Mutating a minibinder against a DUF3024 protein

The surface that this binder covered had two parts. One was a helix at the start of the target chain, lined with leucine, isoleucine, methionine and phenylalanine. The other was a set of strands, where tyrosine and tryptophan rings lay among aliphatic and charged side chains. The target was a DUF3024 domain-containing protein from Sphingobacterium siyangense, and the binder was a helical miniprotein of 93 residues.

Target sequence: MDKKELLSMIEIQLKSFIDSKRPKDAEVCKKLDFDYWRDGKTALMFEIRPQWNDPTNILELPFAKLRFVKAAKIWKLYWMRGSGK

Starting binder: GYEEFEDFYEENGLSPRAFLEILDQAEDAVDELSDDELSRISRSAMNRIIASFVSELIRIRRASPRLSRSERERLYRRARRNFLRAIRRELAQ

The predicted pose of the binder on its target:
Amino acid sequence: MDKKELLSMIEIQLKSFIDSKRPKDAEVCKKLDFDYWRDGKTALMFEIRPQWNDPTNILELPFAKLRFVKAAKIWKLYWMRGSGK
Amino acid sequence: GYEEFEDFYEENGLSPRAFLEILDQAEDAVDELSDDELSRISRSAMNRIIASFVSELIRIRRASPRLSRSERERLYRRARRNFLRAIRRELAQ
Repeated sequence: MDKKELLSMIEIQLKSFIDSKRPKDAEVCKKLDFDYWRDGKTALMFEIRPQWNDPTNILELPFAKLRFVKAAKIWKLYWMRGSGK
Repeated sequence: GYEEFEDFYEENGLSPRAFLEILDQAEDAVDELSDDELSRISRSAMNRIIASFVSELIRIRRASPRLSRSERERLYRRARRNFLRAIRRELAQ
């Protein structure tokens, strides 16, 4: 395997842990279902939910962008449209 | 809304920032592996070693509100060392 595959394997197990901690209440699960996309020190977070009038269509709705600030060793969060209303 | 998401993830030690911080530690550990080591390790052994590594990283992050920055960094370094050592032990068999 290569390093990209190994990182993917690690990420899958981390997401599996998150999934095991998700609330079982369907209404709460709708509010808390999320995923992310990461490219180096930049990441995008989005809500995942089925479209109301077509539940076979899964929507991915971005709500935050994060950028790692190396000097401070933190991820700065920037809320996207909708979150900052 | 988003505060609701933040509260839930904070209770579980996995806020968006914490999640990405853990992935940074994993990337640092992976960067220390050679192509030879990666080619020689079995997927089943790697999955088992990853499970231990991820569990340790989550524990460190959940303890972080009670840790100084220096102590947190020390524990992350130890977690990365344990991961690399486990892989190298598998390859020595």

All structures and outcomes were computed rather than measured, with each change in binding reflecting how a model judged the predicted interface. Each variant was built on the running best, and its mutations were carried forward only if it ranked higher. Mutated positions always belonged to the binder.

The first variant combined L to F at position 38, in helix 3, with I to V at position 58, in helix 4. Per the model, the pair probably left recognition of the target intact. F38 reached target L6 but gave up a backbone hydrogen bond to target M1, while the shorter V58 kept target F17 and lost target L14. These changes may have offset each other, and the starting design stayed in place.

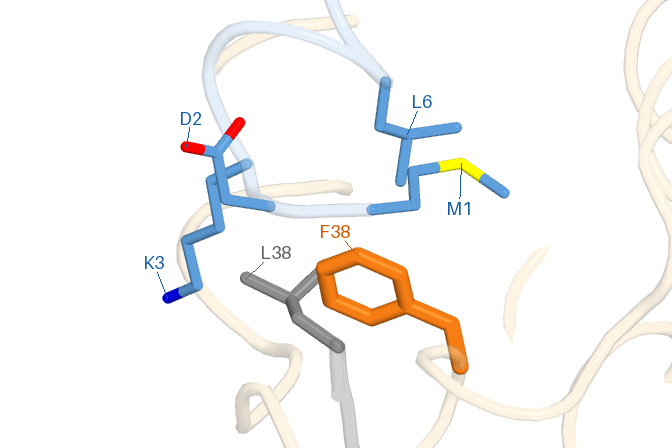
L to F at position 38, with the old side chain gray, the new one orange, and target M1, D2, K3 and L6 blue. Dashes in these pictures mark polar contacts in a single prediction; the text goes by what most predictions agree on, which may be fewer bonds.

Next came L to F at position 20, in helix 2, with R to M at position 61, in helix 4. In terms of predicted binding, this was a large improvement, and it became the running best. F20 kept the leucine's contacts with target Y36, A43, L66 and W75 and added R38 and M45. M61 settled against target F17, where the arginine had found no lasting partner. Both plausibly buried more hydrophobic surface, though this variant could not divide the credit.

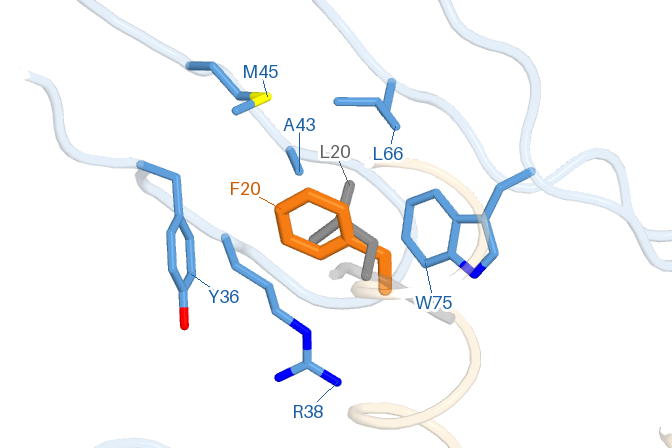
L to F at position 20, among target Y36, R38, A43, M45, L66 and W75.

V to I at position 54, in helix 4, was expected to weaken binding. Both side chains lay against target I10, Q13 and L14, so the local contacts did not explain the loss. Perhaps the site had little room for another carbon.

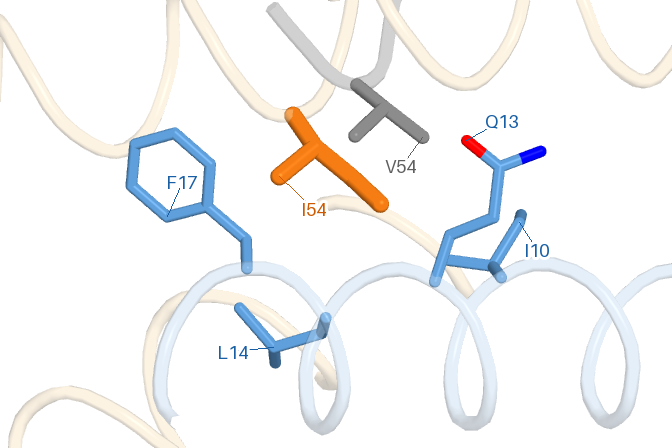
V to I at position 54, beside target I10, Q13, L14 and F17.

For F to N at position 83, in helix 5, the prediction was a loss of affinity. The phenylalanine had only grazed target L6 and I10, and the asparagine made no consistent contact. A large hydrophobic residue like this may have mattered by supporting the binder's own helices.

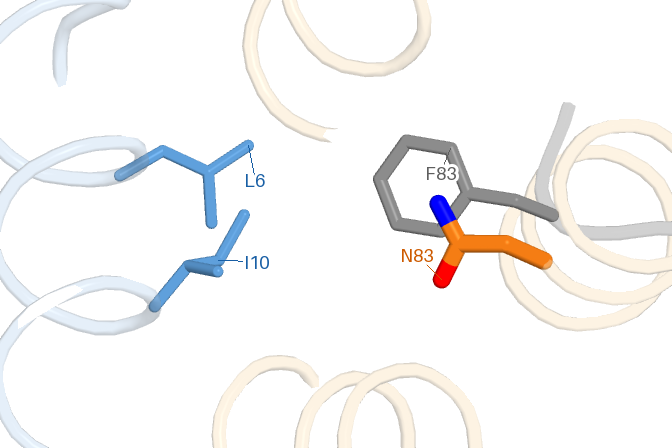
F to N at position 83, with target L6 and I10.

According to the model, V to F at position 54 probably impaired recognition. The ring kept target Q13 and L14 but traded I10 for F17. With both larger side chains ranking below valine, this spot on the target helix seemed to prefer a compact one.

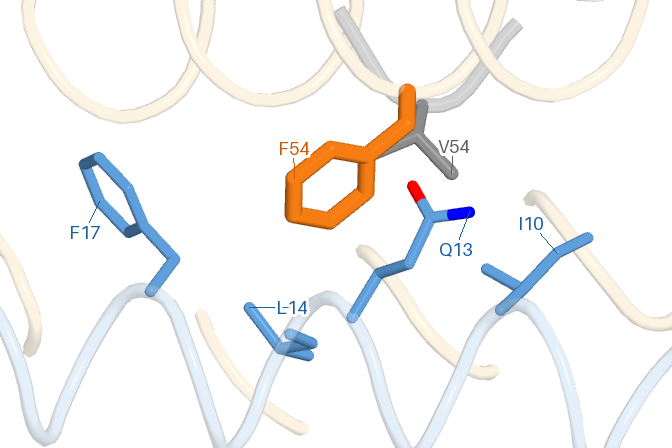
V to F at position 54, beside target I10, Q13, L14 and F17.

A to P at position 51, in helix 4, was a large step backward in modelled binding. Either residue only brushed target Q13. Proline lacks the backbone amide hydrogen that a helix relies on, so it may have distorted a segment that carried several interface residues.

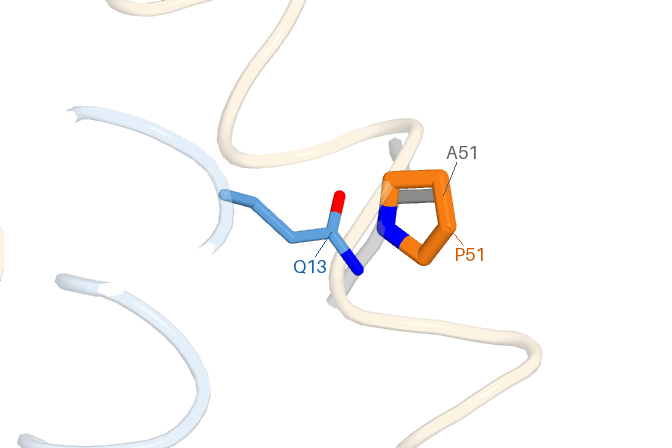
A to P at position 51, near target Q13.

L to R at position 23 and D to L at position 24, both in helix 2, were together expected to weaken binding greatly. R23 formed salt bridges with target E11 and D35, but left target R38 and approached the like charge of target K15. L24 lay against target Y36, R38 and W75, without the aspartate's salt bridges to target R38 and K41 or its hydrogen bond to W75. The new contacts apparently fell short of replacing the old, and either mutation could have been responsible.

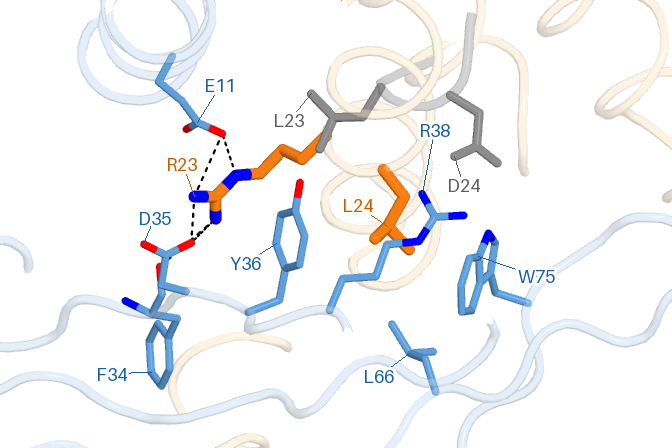
L to R at position 23 and D to L at position 24, with target residues including E11, D35, Y36, R38 and W75.

With N to K at position 47, in helix 4, predicted affinity fell. The lysine rested against target M9, which the asparagine had hardly reached, while binder F5 lost target L32 and E47. The local contact offered no clear reason for the decline.

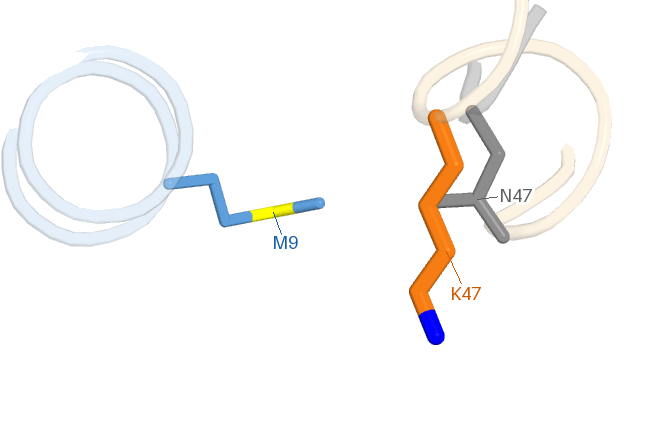
N to K at position 47, beside target M9.

Per the model, E to V at position 6, in helix 1, probably impaired recognition severely. Both residues touched target W79, so that contact did not account for it. Valine's weaker preference for helices, or the removal of a negative charge, may have contributed.

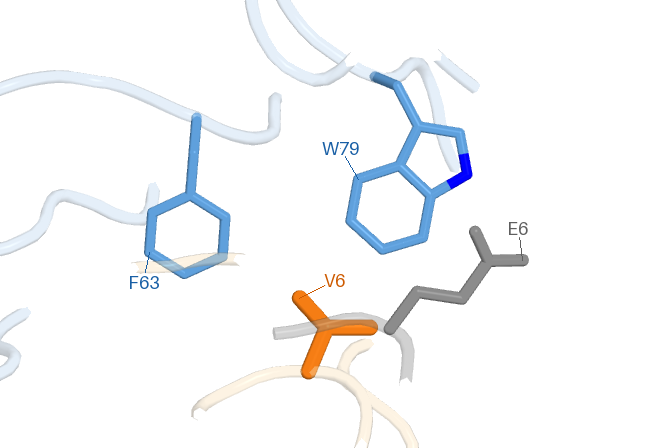
E to V at position 6, with target F63 and W79.

In computed binding, R to E at position 17, in helix 2, was an improvement over the running best, and it was carried forward. The glutamate lay against target W75 and L77, as the arginine had. Elsewhere, binder Y9 gained target F34, and binder D24 lost its salt bridge to target R38. One possible explanation was electrostatic, since this stretch of the target included K73 and K76 and might have favored an acidic neighbor, though no new salt bridge appeared.

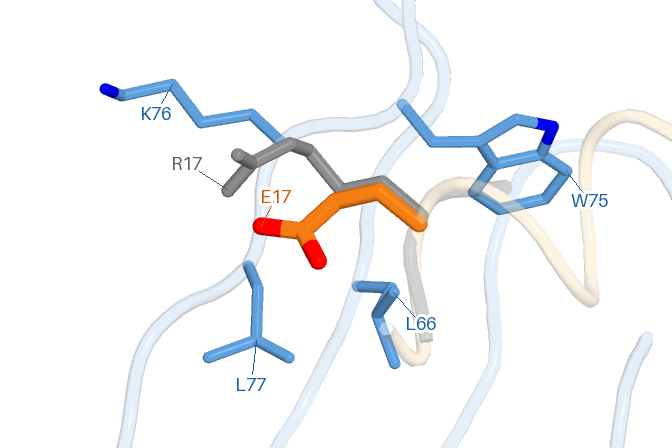
R to E at position 17, with target L66, W75, K76 and L77.

F to L at position 20 was expected to weaken binding sharply. The restored leucine held target A43, L66 and W75 but lost Y36 and R38. Because binder M61 stayed in place, this reversal isolated the value of F20, whose broad ring presumably covered the strand surface more fully.

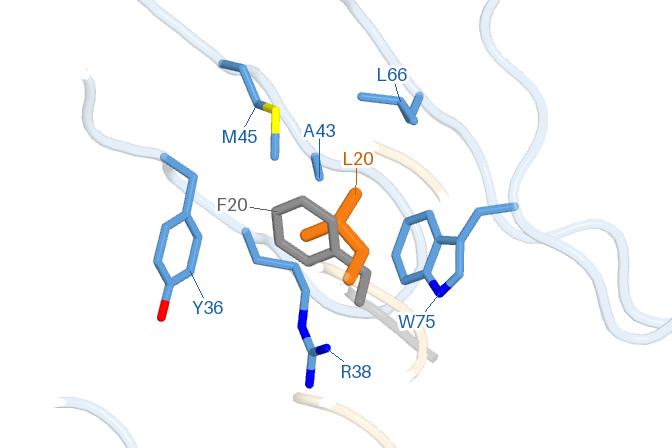
F to L at position 20, among target Y36, R38, A43, M45, L66 and W75.

The next variant paired L to N at position 14, in the loop before helix 2, with A to I at position 26, within that helix. The predicted outcome was a large loss of affinity. N14 let go of target F17, while I26 made fuller contact with target I10 than the alanine had. A polar residue in the loop or extra bulk in the helix could each have been costly.

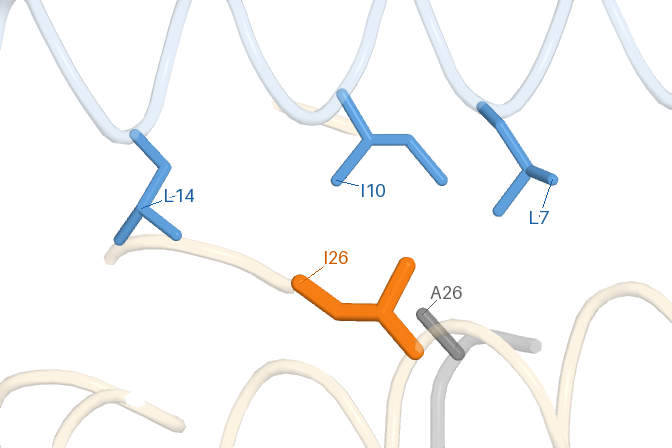
A to I at position 26, beside target L7, I10 and L14.

By the model's account, F to I at position 19 with D to E at position 24, both in helix 2, probably impaired recognition greatly. F19 had spanned target L14, I18 and Y36, linking the helix and strand surfaces, whereas I19 reached only I18. E24 gained a salt bridge to target R38 and contact with target F68, but lost the hydrogen bond to target W75. Either the missing ring or the missing bond might have mattered.

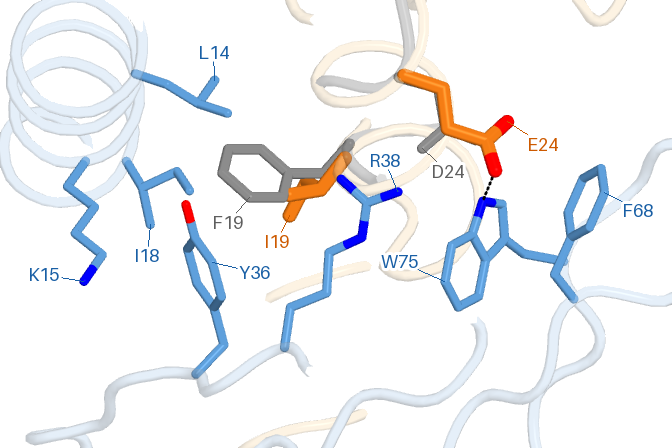
F to I at position 19 and D to E at position 24, with target residues including L14, I18, Y36, R38, F68 and W75.

Y to F at position 9, in helix 1, was neither a gain nor a loss in predicted binding. Both rings sat against target F34 and M45, suggesting that the hydroxyl added little. The running best kept its tyrosine.

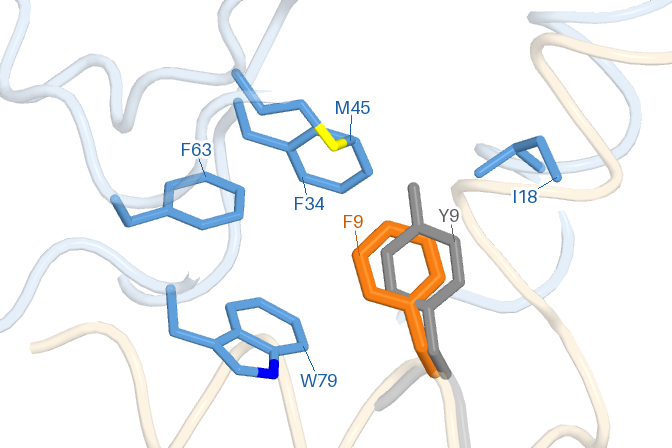
Y to F at position 9, among target I18, F34, M45, F63 and W79.

L to I at position 23 was expected to improve binding, and this variant became the running best. Its partners remained target E11, Y36 and R38, so the contacts left the gain unexplained. Branching closer to the backbone may have given a snugger fit.

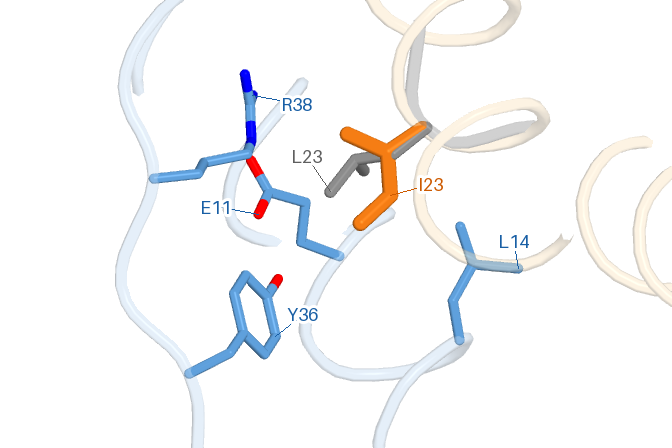
L to I at position 23, beside target E11, L14, Y36 and R38.

For L to I at position 14, in the loop, the model predicted a steep drop in affinity. The leucine had only skimmed target F17, I18 and K21, while the isoleucine pressed against the last two. Meanwhile binder F5 and F8 both lost target F34, and F8 also lost target L32. The altered loop may have displaced helix 1.

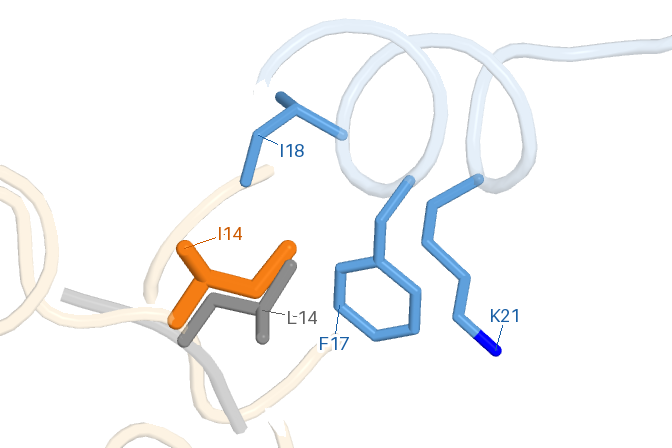
L to I at position 14, near target F17, I18 and K21.

Per the model, E to D at position 27, in helix 2, with L to F at position 38 probably left recognition unchanged, and neither was kept. The shorter acid preserved both the contact with target L7 and the salt bridge to target R38. F38 added target M1 and L6 to its neighbors, with no evident benefit to the pair.

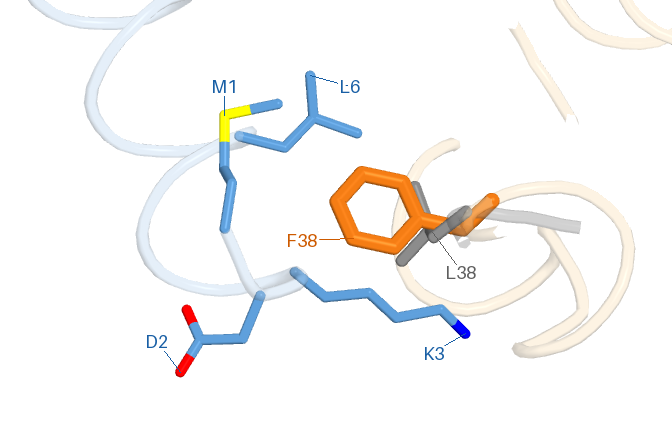
L to F at position 38, with target M1, D2, K3 and L6.

In modelled binding, I to E at position 23 was a large step backward from the running best. The glutamate made a hydrogen bond to target Y36 and a salt bridge to target R38, but sat close to the negative target E11. Repulsion, along with the cost of stripping water from a charge, probably outweighed those bonds.

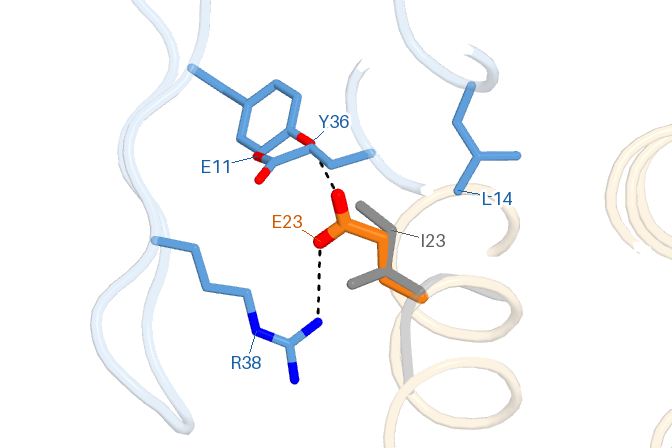
I to E at position 23, beside target E11, L14, Y36 and R38.

The best design overall carried R to E at position 17, L to F at position 20, L to I at position 23 and R to M at position 61. It was predicted to bind far better than the start, and its interface was modelled with confidence.

Final binder: GYEEFEDFYEENGLSPEAFFEIIDQAEDAVDELSDDELSRISRSAMNRIIASFVSELIRIMRASPRLSRSERERLYRRARRNFLRAIRRELAQ

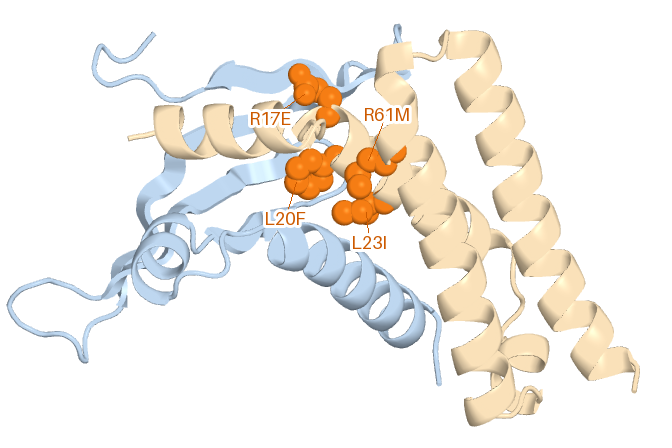
The final complex, with the target pale blue, the binder pale orange and the side chains that differ from the start as orange spheres.

Taken together, the predictions favored a binder that covered both parts of the target with mostly hydrophobic side chains. Binder Y2, F5, F8 and Y9 laid rings along the strands, F19 bridged strand and helix, and M46, I50, V54, I58 and M61 followed the target helix. Polar links included binder D24 to target W75 and binder E27 to target R38.

The clearest predicted preferences lay in helix 2: phenylalanine over leucine at position 20, glutamate over arginine at 17, and isoleucine at 23, even between charged target residues. The model also favored keeping glutamate at 6, leucine at 14, asparagine at 47, a compact valine at 54 and phenylalanine at 83. It tolerated either ring tried at 9 and, in the pairs tested, conservative changes at 27, 38 and 58. It argued against proline at 51, extra bulk at 54 and charge at 23, even when that charge brought a new salt bridge.